Biochemist: The target is a bacterial bifunctional NMN adenylyltransferase/Nudix hydrolase, and the binder is a 70-residue minibinder.

Target sequence: MPYSYAYPRPMLTVDVTAARAGNEGPEVLLIQRGHPPFEGCWALPGGFVEEGETLEQAARRELEEETGLRGIPLEQLATFGNPGRDPRGWTVSVVFWSWLEPNTAHTVAAGDDAAAARWWALDGLPPLAFDHVEILAAFVTRLNREGTIV

Starting binder: MKRDLSGWTREEIFEWAKEMMAAAARYTDFTPEQVTELAREVMEELGPETPTGNEFQRVLLRTFLAALRR

Predicted complex (target, then binder):
Amino acid sequence: MPYSYAYPRPMLTVDVTAARAGNEGPEVLLIQRGHPPFEGCWALPGGFVEEGETLEQAARRELEEETGLRGIPLEQLATFGNPGRDPRGWTVSVVFWSWLEPNTAHTVAAGDDAAAARWWALDGLPPLAFDHVEILAAFVTRLNREGTIV
Amino acid sequence: MKRDLSGWTREEIFEWAKEMMAAAARYTDFTPEQVTELAREVMEELGPETPTGNEFQRVLLRTFLAALRR
């Protein structure tokens, strides 16, 4: 049965910043949105947390559903919840990150809800949905601070 | 980012660049002065004409990433 609340609540989502070393520098995994809002723009894999899931379970499920990627380490990066970040309504996203080992054989393919899934070089990112520019900036800062990228 | 900047003044675009750069730099050690200077670099790179949202995003990110590498 659905829960009922006396006060407004944000919807909770997760997003995943998965990256790897590419031939021309670091690359990040993005999916192309097939529906409004931001139809045709690219976004981090992610979605709404379902009842009964941990945040990590939701992140792994969405990543696999949208890209087929599984079995990689995930750690929380940060939470993004500024009002207005999602035109659909009041949302908060808990963002996870992963740096994949070089030469790892990971097959990615768009899931049912995404028009495409592909790796993008950080130097040539496509138009991004929502506040995912800010999320990627935070992710790259983390990688730079830890010495993973230059 | 597909924000439509049509009709924005140069000052409005600069204030937006500062806001976006501050958001991008949230987890860095950049000072507020450094954030403002990076926003000025964005404006210089964009030039005098109103950019599309995509052009703004590209220049913003490129400027931010270059600053991290310094």
């Amino acid at each position: 049965m659905p829960y009922s609340y006396a006060y407004p609540r944000p919807m909770l989502t997760v997003d995943v910043t998965a990256a790897r070393a590419g031939n021309e520098g670091p690359e990040v995994l993005l999916i192309q949105r097939g529906h409004p809002p931001f139809e045709g723009c690219w976004a981090l894999p992610g979605g709404f947390v379902e009842e009964g899931e941990t945040l990590e379970q939701a992140a792994r499920r969405e990543l696999e559903e949208e890209t087929g990627l599984r079995g990689i380490p995930l750690e929380q990066l940060a939470t993004f919840g500024n009002p207005g970040r999602d035109p659909r309504g009041w949302t908060v996203s808990v963002v996870f990150w992963s740096w994949l080992e070089p030469n790892t054989a990971h097959t990615v393919a768009a899931g049912d809800d995404a028009a495409a899934a592909r790796w993008w070089a950080l130097d040539g990112l496509p138009p991004l949905a929502f506040d995912h520019v800010e999320i990627l900036a935070a992710f790259v800062t983390r990688l730079n601070r830890e010495g993973t990228i230059v | 980012m597909k924000r439509d900047l049509s009709g924005w003044t140069r000052e409005e675009i600069f204030e937006w660049a500062k806001e976006m750069m501050a958001a991008a730099a949230r987890y860095t050690d950049f000072t507020p002065e450094q954030v403002t200077e990076l926003a000025r670099e964005v404006m210089e790179e964009l030039g005098p004409e109103t950019p599309t949202g995509n052009e703004f995003q590209r220049v913003l990110l490129r400027t931010f990433l270059a600053a991290l590498r310094r």

Where do they meet?

Structural biologist: Mainly along the target's loop from L122 to L128 and its helical stretch from V133 to R145. The binder presents its third helix, part of its first helix and the loop that follows the first. All the structures and binding changes here come from computational prediction, not from laboratory measurement. Each step is compared with the working design, the best so far, and residues numbered above 70 always belong to the target.

Biochemist: How does A24->F alter the interaction?

Structural biologist: It is predicted to enhance it. A24, on the binder's first helix, only grazes the target's A137 and T141, whereas the phenylalanine ring lies against V133, E134 and A137. It probably fills space that a methyl group leaves empty. Elsewhere, binder R58 gains a hydrogen bond to the backbone of L125, L61 leaves V133, and R69 trades its salt bridge with D123 for contact with V150. F24 enters the working design.

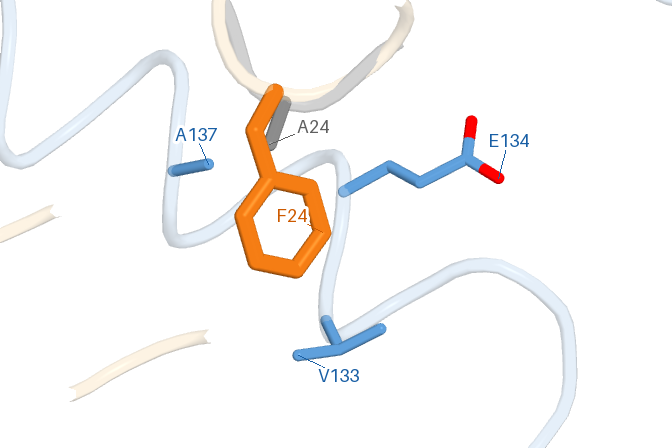
A24->F beside target V133, E134 and A137, with the old side chain in gray, the new one in orange and target residues in blue. In every panel, a dashed line is a polar contact in that particular model; the text follows the consensus of the predictions, so the two can differ.

Biochemist: Is L65->R a gain or a loss?

Structural biologist: A gain, by the prediction. On the third helix, leucine rests on target V140. Arginine instead lies against L122 and forms a salt bridge with D123, so its long stem and charged tip seem suited to a spot where hydrophobic and acidic residues adjoin. Binder R69 shifts from V150 to I149, and L61 loses contact with L125. R65 is carried forward with F24.

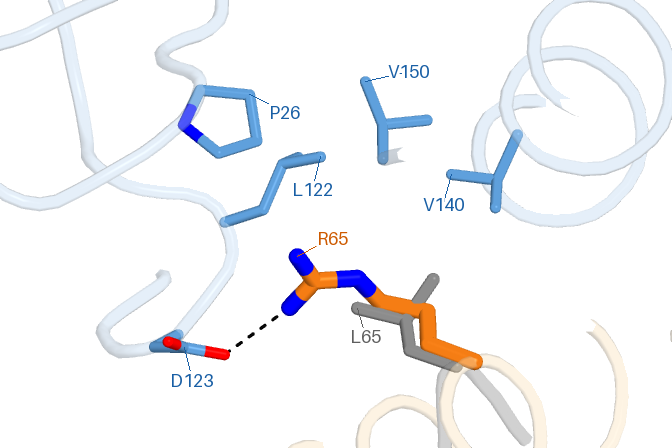
L65->R with target P26, L122, D123, V140 and V150.

Biochemist: Does M1->L retain, exceed or fall short of the working design's binding?

Structural biologist: It retains the predicted binding. The binder's first residue goes from brushing P127, L128 and V133 to brushing F130, D131 and E134, and binder K2 comes away from target C41. Neither side chain settles firmly, which may be why the choice matters little. A tie leaves the working design unchanged, so M1 stays.

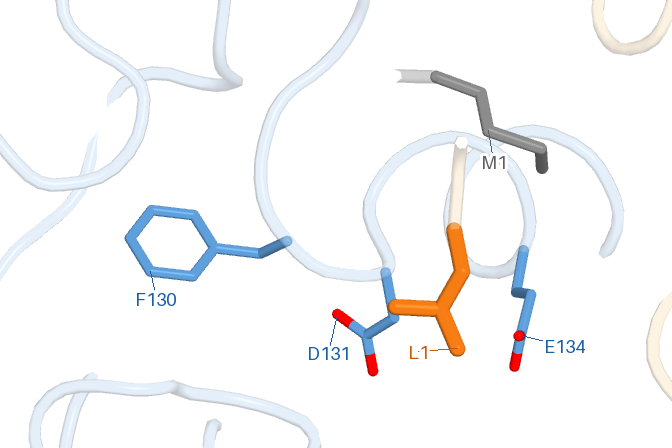
M1->L near target F130, D131 and E134, with the old binder laid onto the new pose.

Biochemist: What is the net effect of F64->S?

Structural biologist: A large net loss in predicted binding. F64, on the third helix, covers target A137, and with serine the binder cannot be placed with confidence. A small polar group is presumably a poor replacement for a ring over this hydrophobic spot. F64 stays.

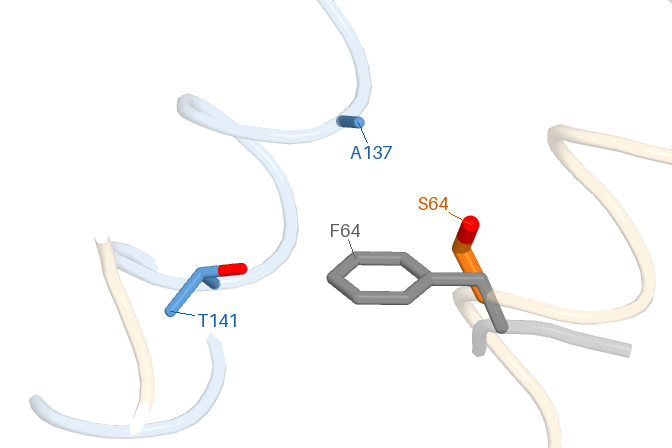
F64->S with target A137 and T141.

Biochemist: How does F24->L affect the favorability of binding?

Structural biologist: It is expected to go down. Leucine still meets V133, E134 and A137, so the partners alone don't explain the drop, though it may fill the space less fully than the ring. Binder L61 gains contact with V133 while Q57 loses it, R58 stops resting against G124, and R69 leaves I149. The working design keeps F24.

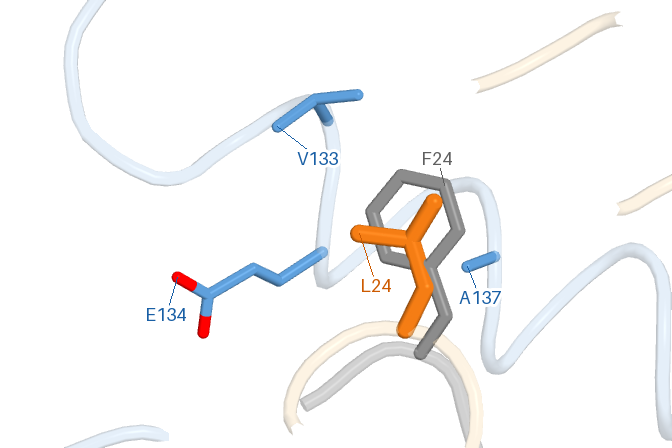
F24->L with target V133, E134 and A137.

Biochemist: What does Y27->L do to the interaction?

Structural biologist: It leaves the modelled interaction about the same. In the loop after the first helix, Y27 contacts target A78 and A138, and its backbone hydrogen-bonds to R145. Leucine gives up A78 but keeps the rest, while binder R26 picks up F80 and R69 bonds to the backbone of V150. The aromatic ring appears dispensable, but Y27 remains.

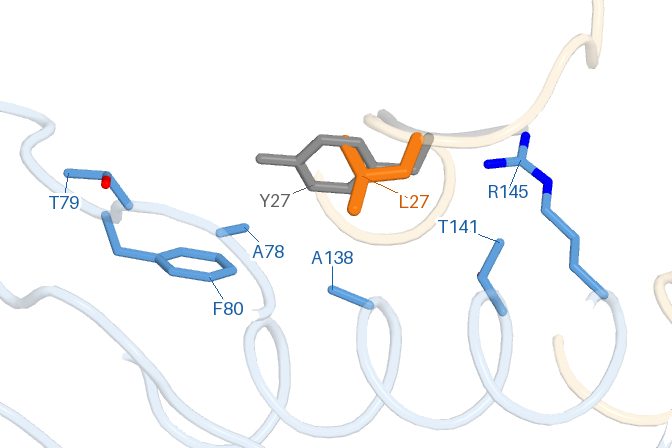
Y27->L among target A78, T79, F80, A138, T141 and R145.

Biochemist: Would you call F24->V a gain or a loss?

Structural biologist: A predicted loss. Valine reaches only A137, giving up V133 and E134, probably because it is too short to span the patch. As with leucine, binder L61 takes up contact with V133, Q57 loses it, and R69 leaves I149. F24 is kept.

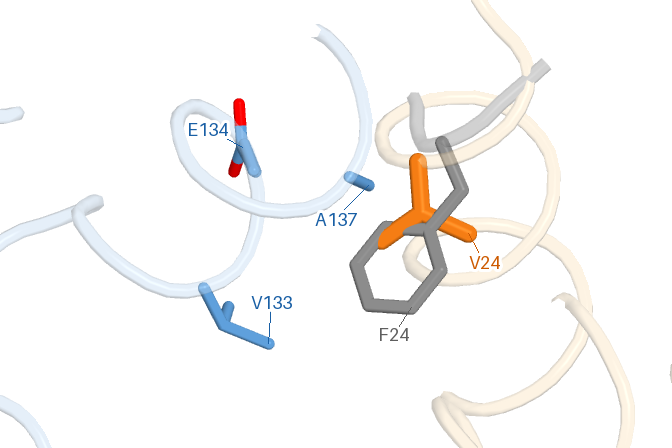
F24->V with target V133, E134 and A137.

Biochemist: How does T28->F measure up to the working design?

Structural biologist: Its computed binding falls far short. T28, in the binder's loop, only skims T141 and R145, yet phenylalanine there leaves no reliable binding pose. My inference is that the ring has no room, or that it distorts the loop. T28 stays.

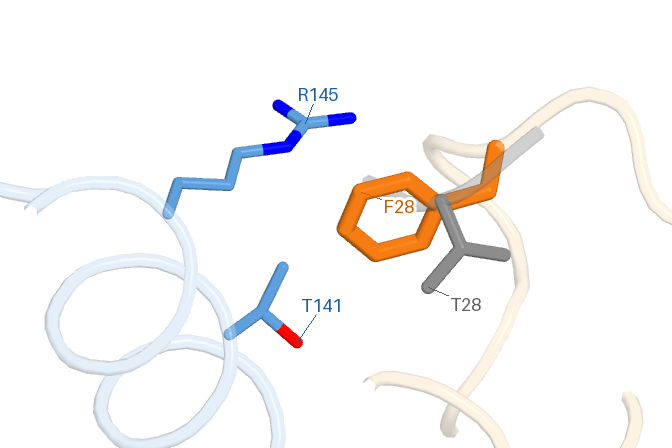
T28->F with target T141 and R145.

Biochemist: What is the net result of M20->P?

Structural biologist: A net loss in modelled binding. M20 lightly touches V133 and E134, and proline makes no consistent target contact. With so little contact to lose, the likelier cause lies within the binder: proline lacks a backbone amide hydrogen and may disturb the first helix, which carries F24. M20 is retained.

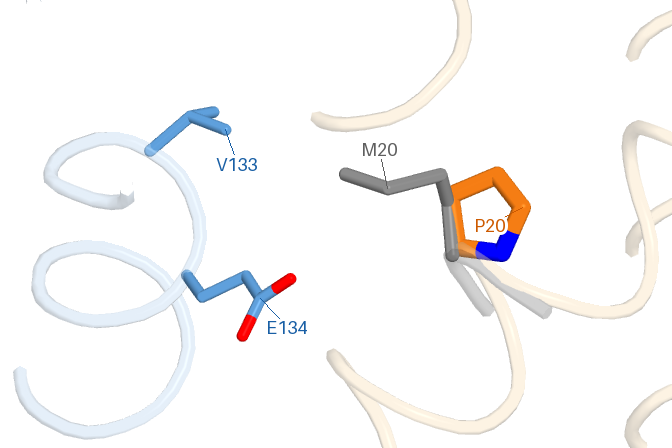
M20->P with target V133 and E134.

Biochemist: Does A23->G make binding more or less favorable?

Structural biologist: Predicted favorability is essentially unaffected. Alanine on the first helix sits against target E134, while glycine hardly reaches it. That methyl contact seems to contribute little. The working design keeps A23.

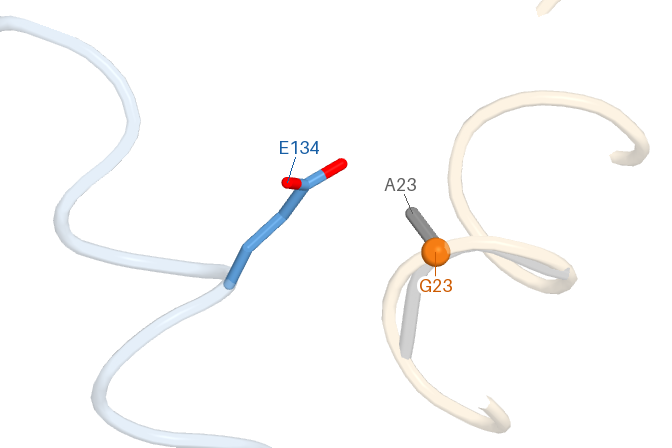
A23->G beside target E134.

Biochemist: How does T28->S change the interaction?

Structural biologist: It is about unaltered in the prediction. Threonine's glancing contacts with T141 and R145 become a glancing contact with T141 alone. Set beside the phenylalanine result, this suggests that staying small matters more here than touching the target. T28 remains.

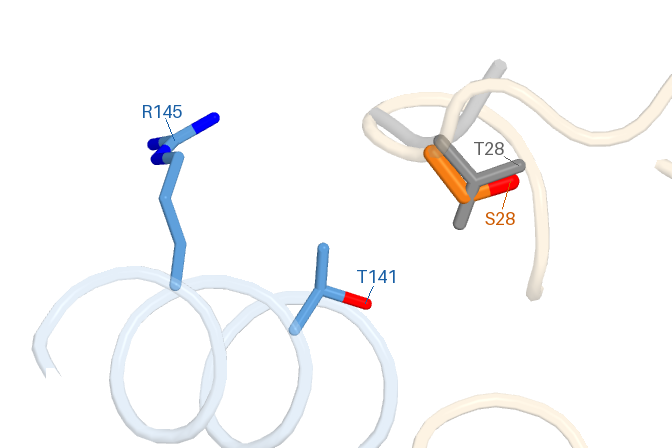
T28->S with target T141 and R145.

Biochemist: Is L61->Q a gain or a loss for binding?

Structural biologist: A large predicted loss. Leucine on the third helix presses against A137, whereas glutamine contacts V133 instead. Binder R58 no longer rests on G124, and R69 leaves I149 for a salt bridge with D123. Placing a polar amide among hydrophobic side chains probably costs more than that bridge returns. L61 stays.

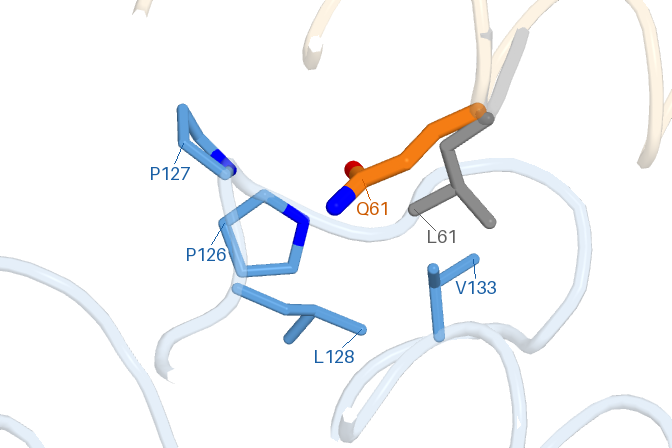
L61->Q near target P126, P127, L128 and V133, with the old binder laid onto the new pose.

Biochemist: Does N54->A match the working design, exceed it or fall short?

Structural biologist: It roughly matches it in computed binding. Both asparagine and alanine, on the third helix, lean on target P127, so the contact apparently needs no amide. N54 is kept.

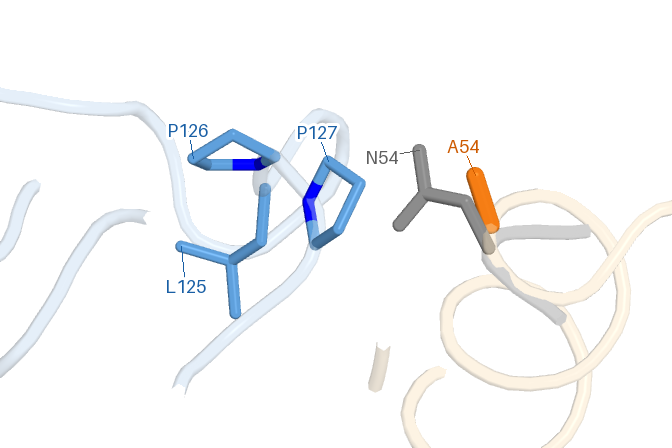
N54->A with target L125, P126 and P127.

Biochemist: What does Q57->M do on balance?

Structural biologist: It brings a large net loss in predicted binding. From the third helix, Q57 hydrogen-bonds to the backbone of P126 and L128 while nestling against L128 and V133. The methionine variant has no trustworthy pose. Methionine is similar in length but lacks the amide, which points to those hydrogen bonds as an anchor on the target loop. Q57 stays.

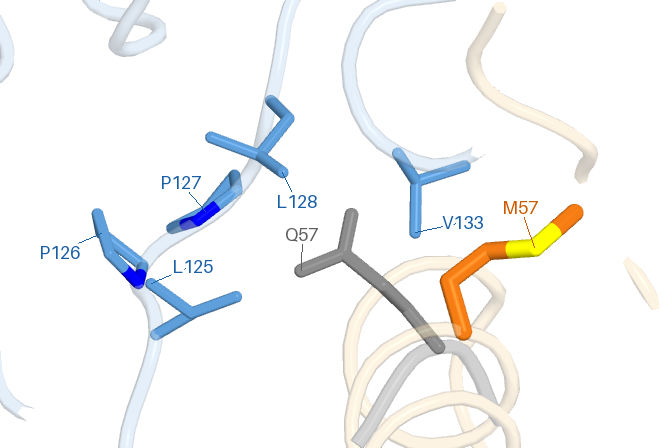
Q57->M with target L125, P126, P127, L128 and V133.

Biochemist: How does the favorability of binding respond to A23->Q?

Structural biologist: It is expected to stay about level. Glutamine keeps alanine's contact with E134 and adds a hydrogen bond to target N82, while binder R69 bonds to the backbone of V150. The extra bonds bring no evident benefit, perhaps because they merely replace bonds to water. A23 remains.

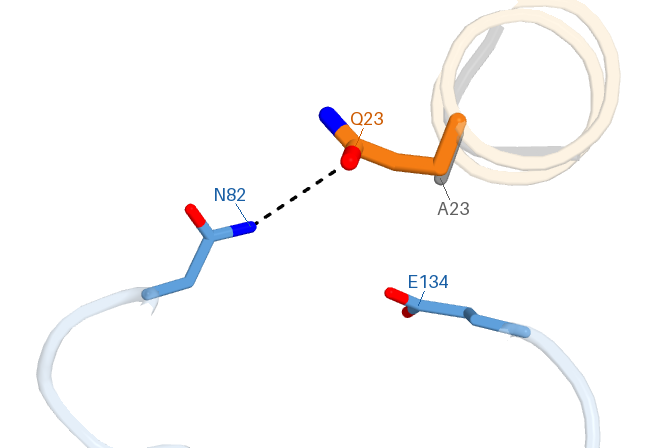
A23->Q with target N82 and E134.

Biochemist: How does L61->I alter the interaction?

Structural biologist: The predicted interaction is much the same. Isoleucine meets A137 just as leucine does, and binder T28 settles against T141. Given the glutamine result, hydrophobic character seems to count for more here than the position of the branch. The working design keeps L61.

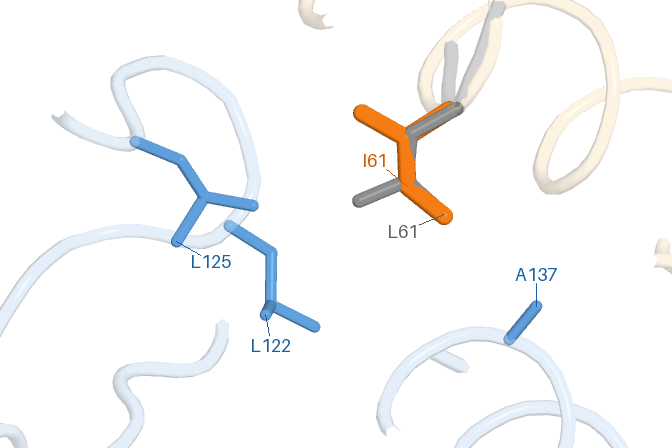
L61->I with target L122, L125 and A137.

Biochemist: And F24->M, gain or loss?

Structural biologist: A wash, by the prediction. Methionine covers V133, E134 and A137 like the ring, while binder T28 gains contact with T141 and R69 bonds to the backbone of V150. Aromaticity therefore seems unnecessary. A long, flexible chain may fill this patch in a way that alanine, valine and leucine cannot. F24 stays.

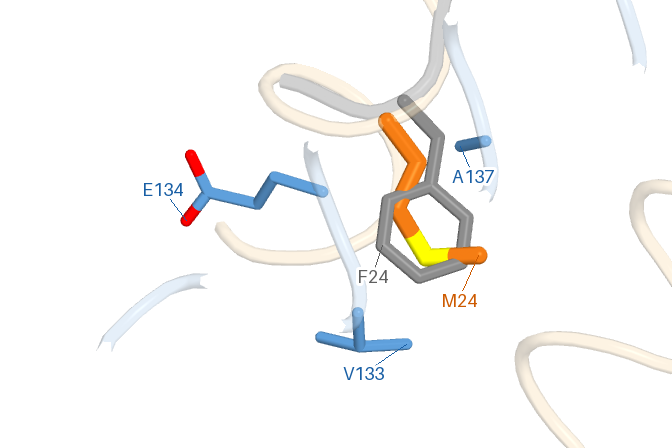
F24->M with target V133, E134 and A137.

Biochemist: Does N54->D retain the working design's binding, exceed it or fall short?

Structural biologist: It is predicted to fall short. Aspartate still leans on P127, but binder R58 loses its packing against G124 and R69 leaves I149. Since alanine is tolerated, the negative charge is the likely problem. It might sit poorly near the target loop's backbone carbonyls or draw R58 aside. N54 is retained.

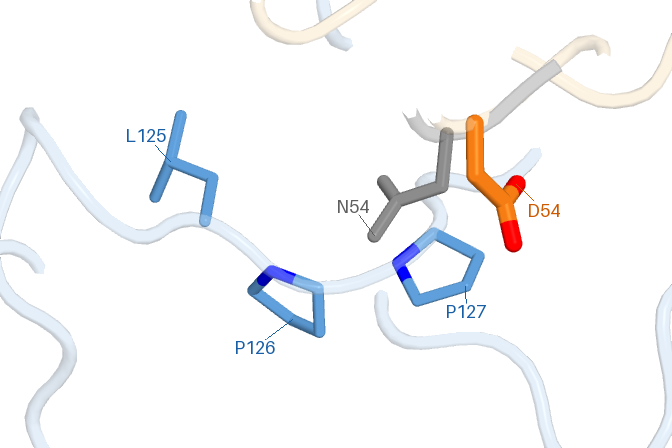
N54->D with target L125, P126 and P127.

Biochemist: Which design ranks best overall?

Structural biologist: The one carrying A24->F + L65->R. Its predicted binding is far better than that of the start, and its interface is modelled with confidence.

Its sequence: MKRDLSGWTREEIFEWAKEMMAAFARYTDFTPEQVTELAREVMEELGPETPTGNEFQRVLLRTFRAALRR

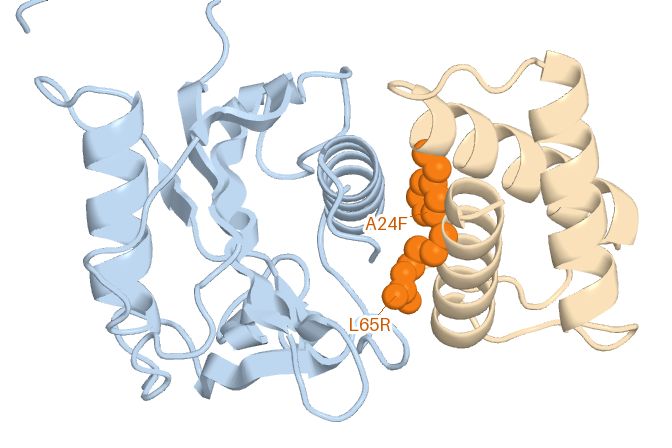
The whole final complex, with the target in pale blue, the binder in pale orange and the side chains of A24->F + L65->R as orange spheres.

Biochemist: So what does this target want from a binder?

Structural biologist: The predictions favor hydrophobic cover over the target helix around V133 and A137: phenylalanine or methionine at binder position 24, leucine or isoleucine at 61, and phenylalanine at 64. Along the target loop, they favor glutamine at 57 to hydrogen-bond with the backbone of P126 and L128, and arginine at 65 to lie against L122 and pair with D123. Binder positions 1, 23 and 27 tolerate the alternatives tried, while 28 does best small and 54 uncharged.

They argue against shorter aliphatic side chains at 24, polar replacements at 61 or 64, losing the amide at 57, a bulky ring at 28, aspartate at 54, and proline at 20 in the first helix.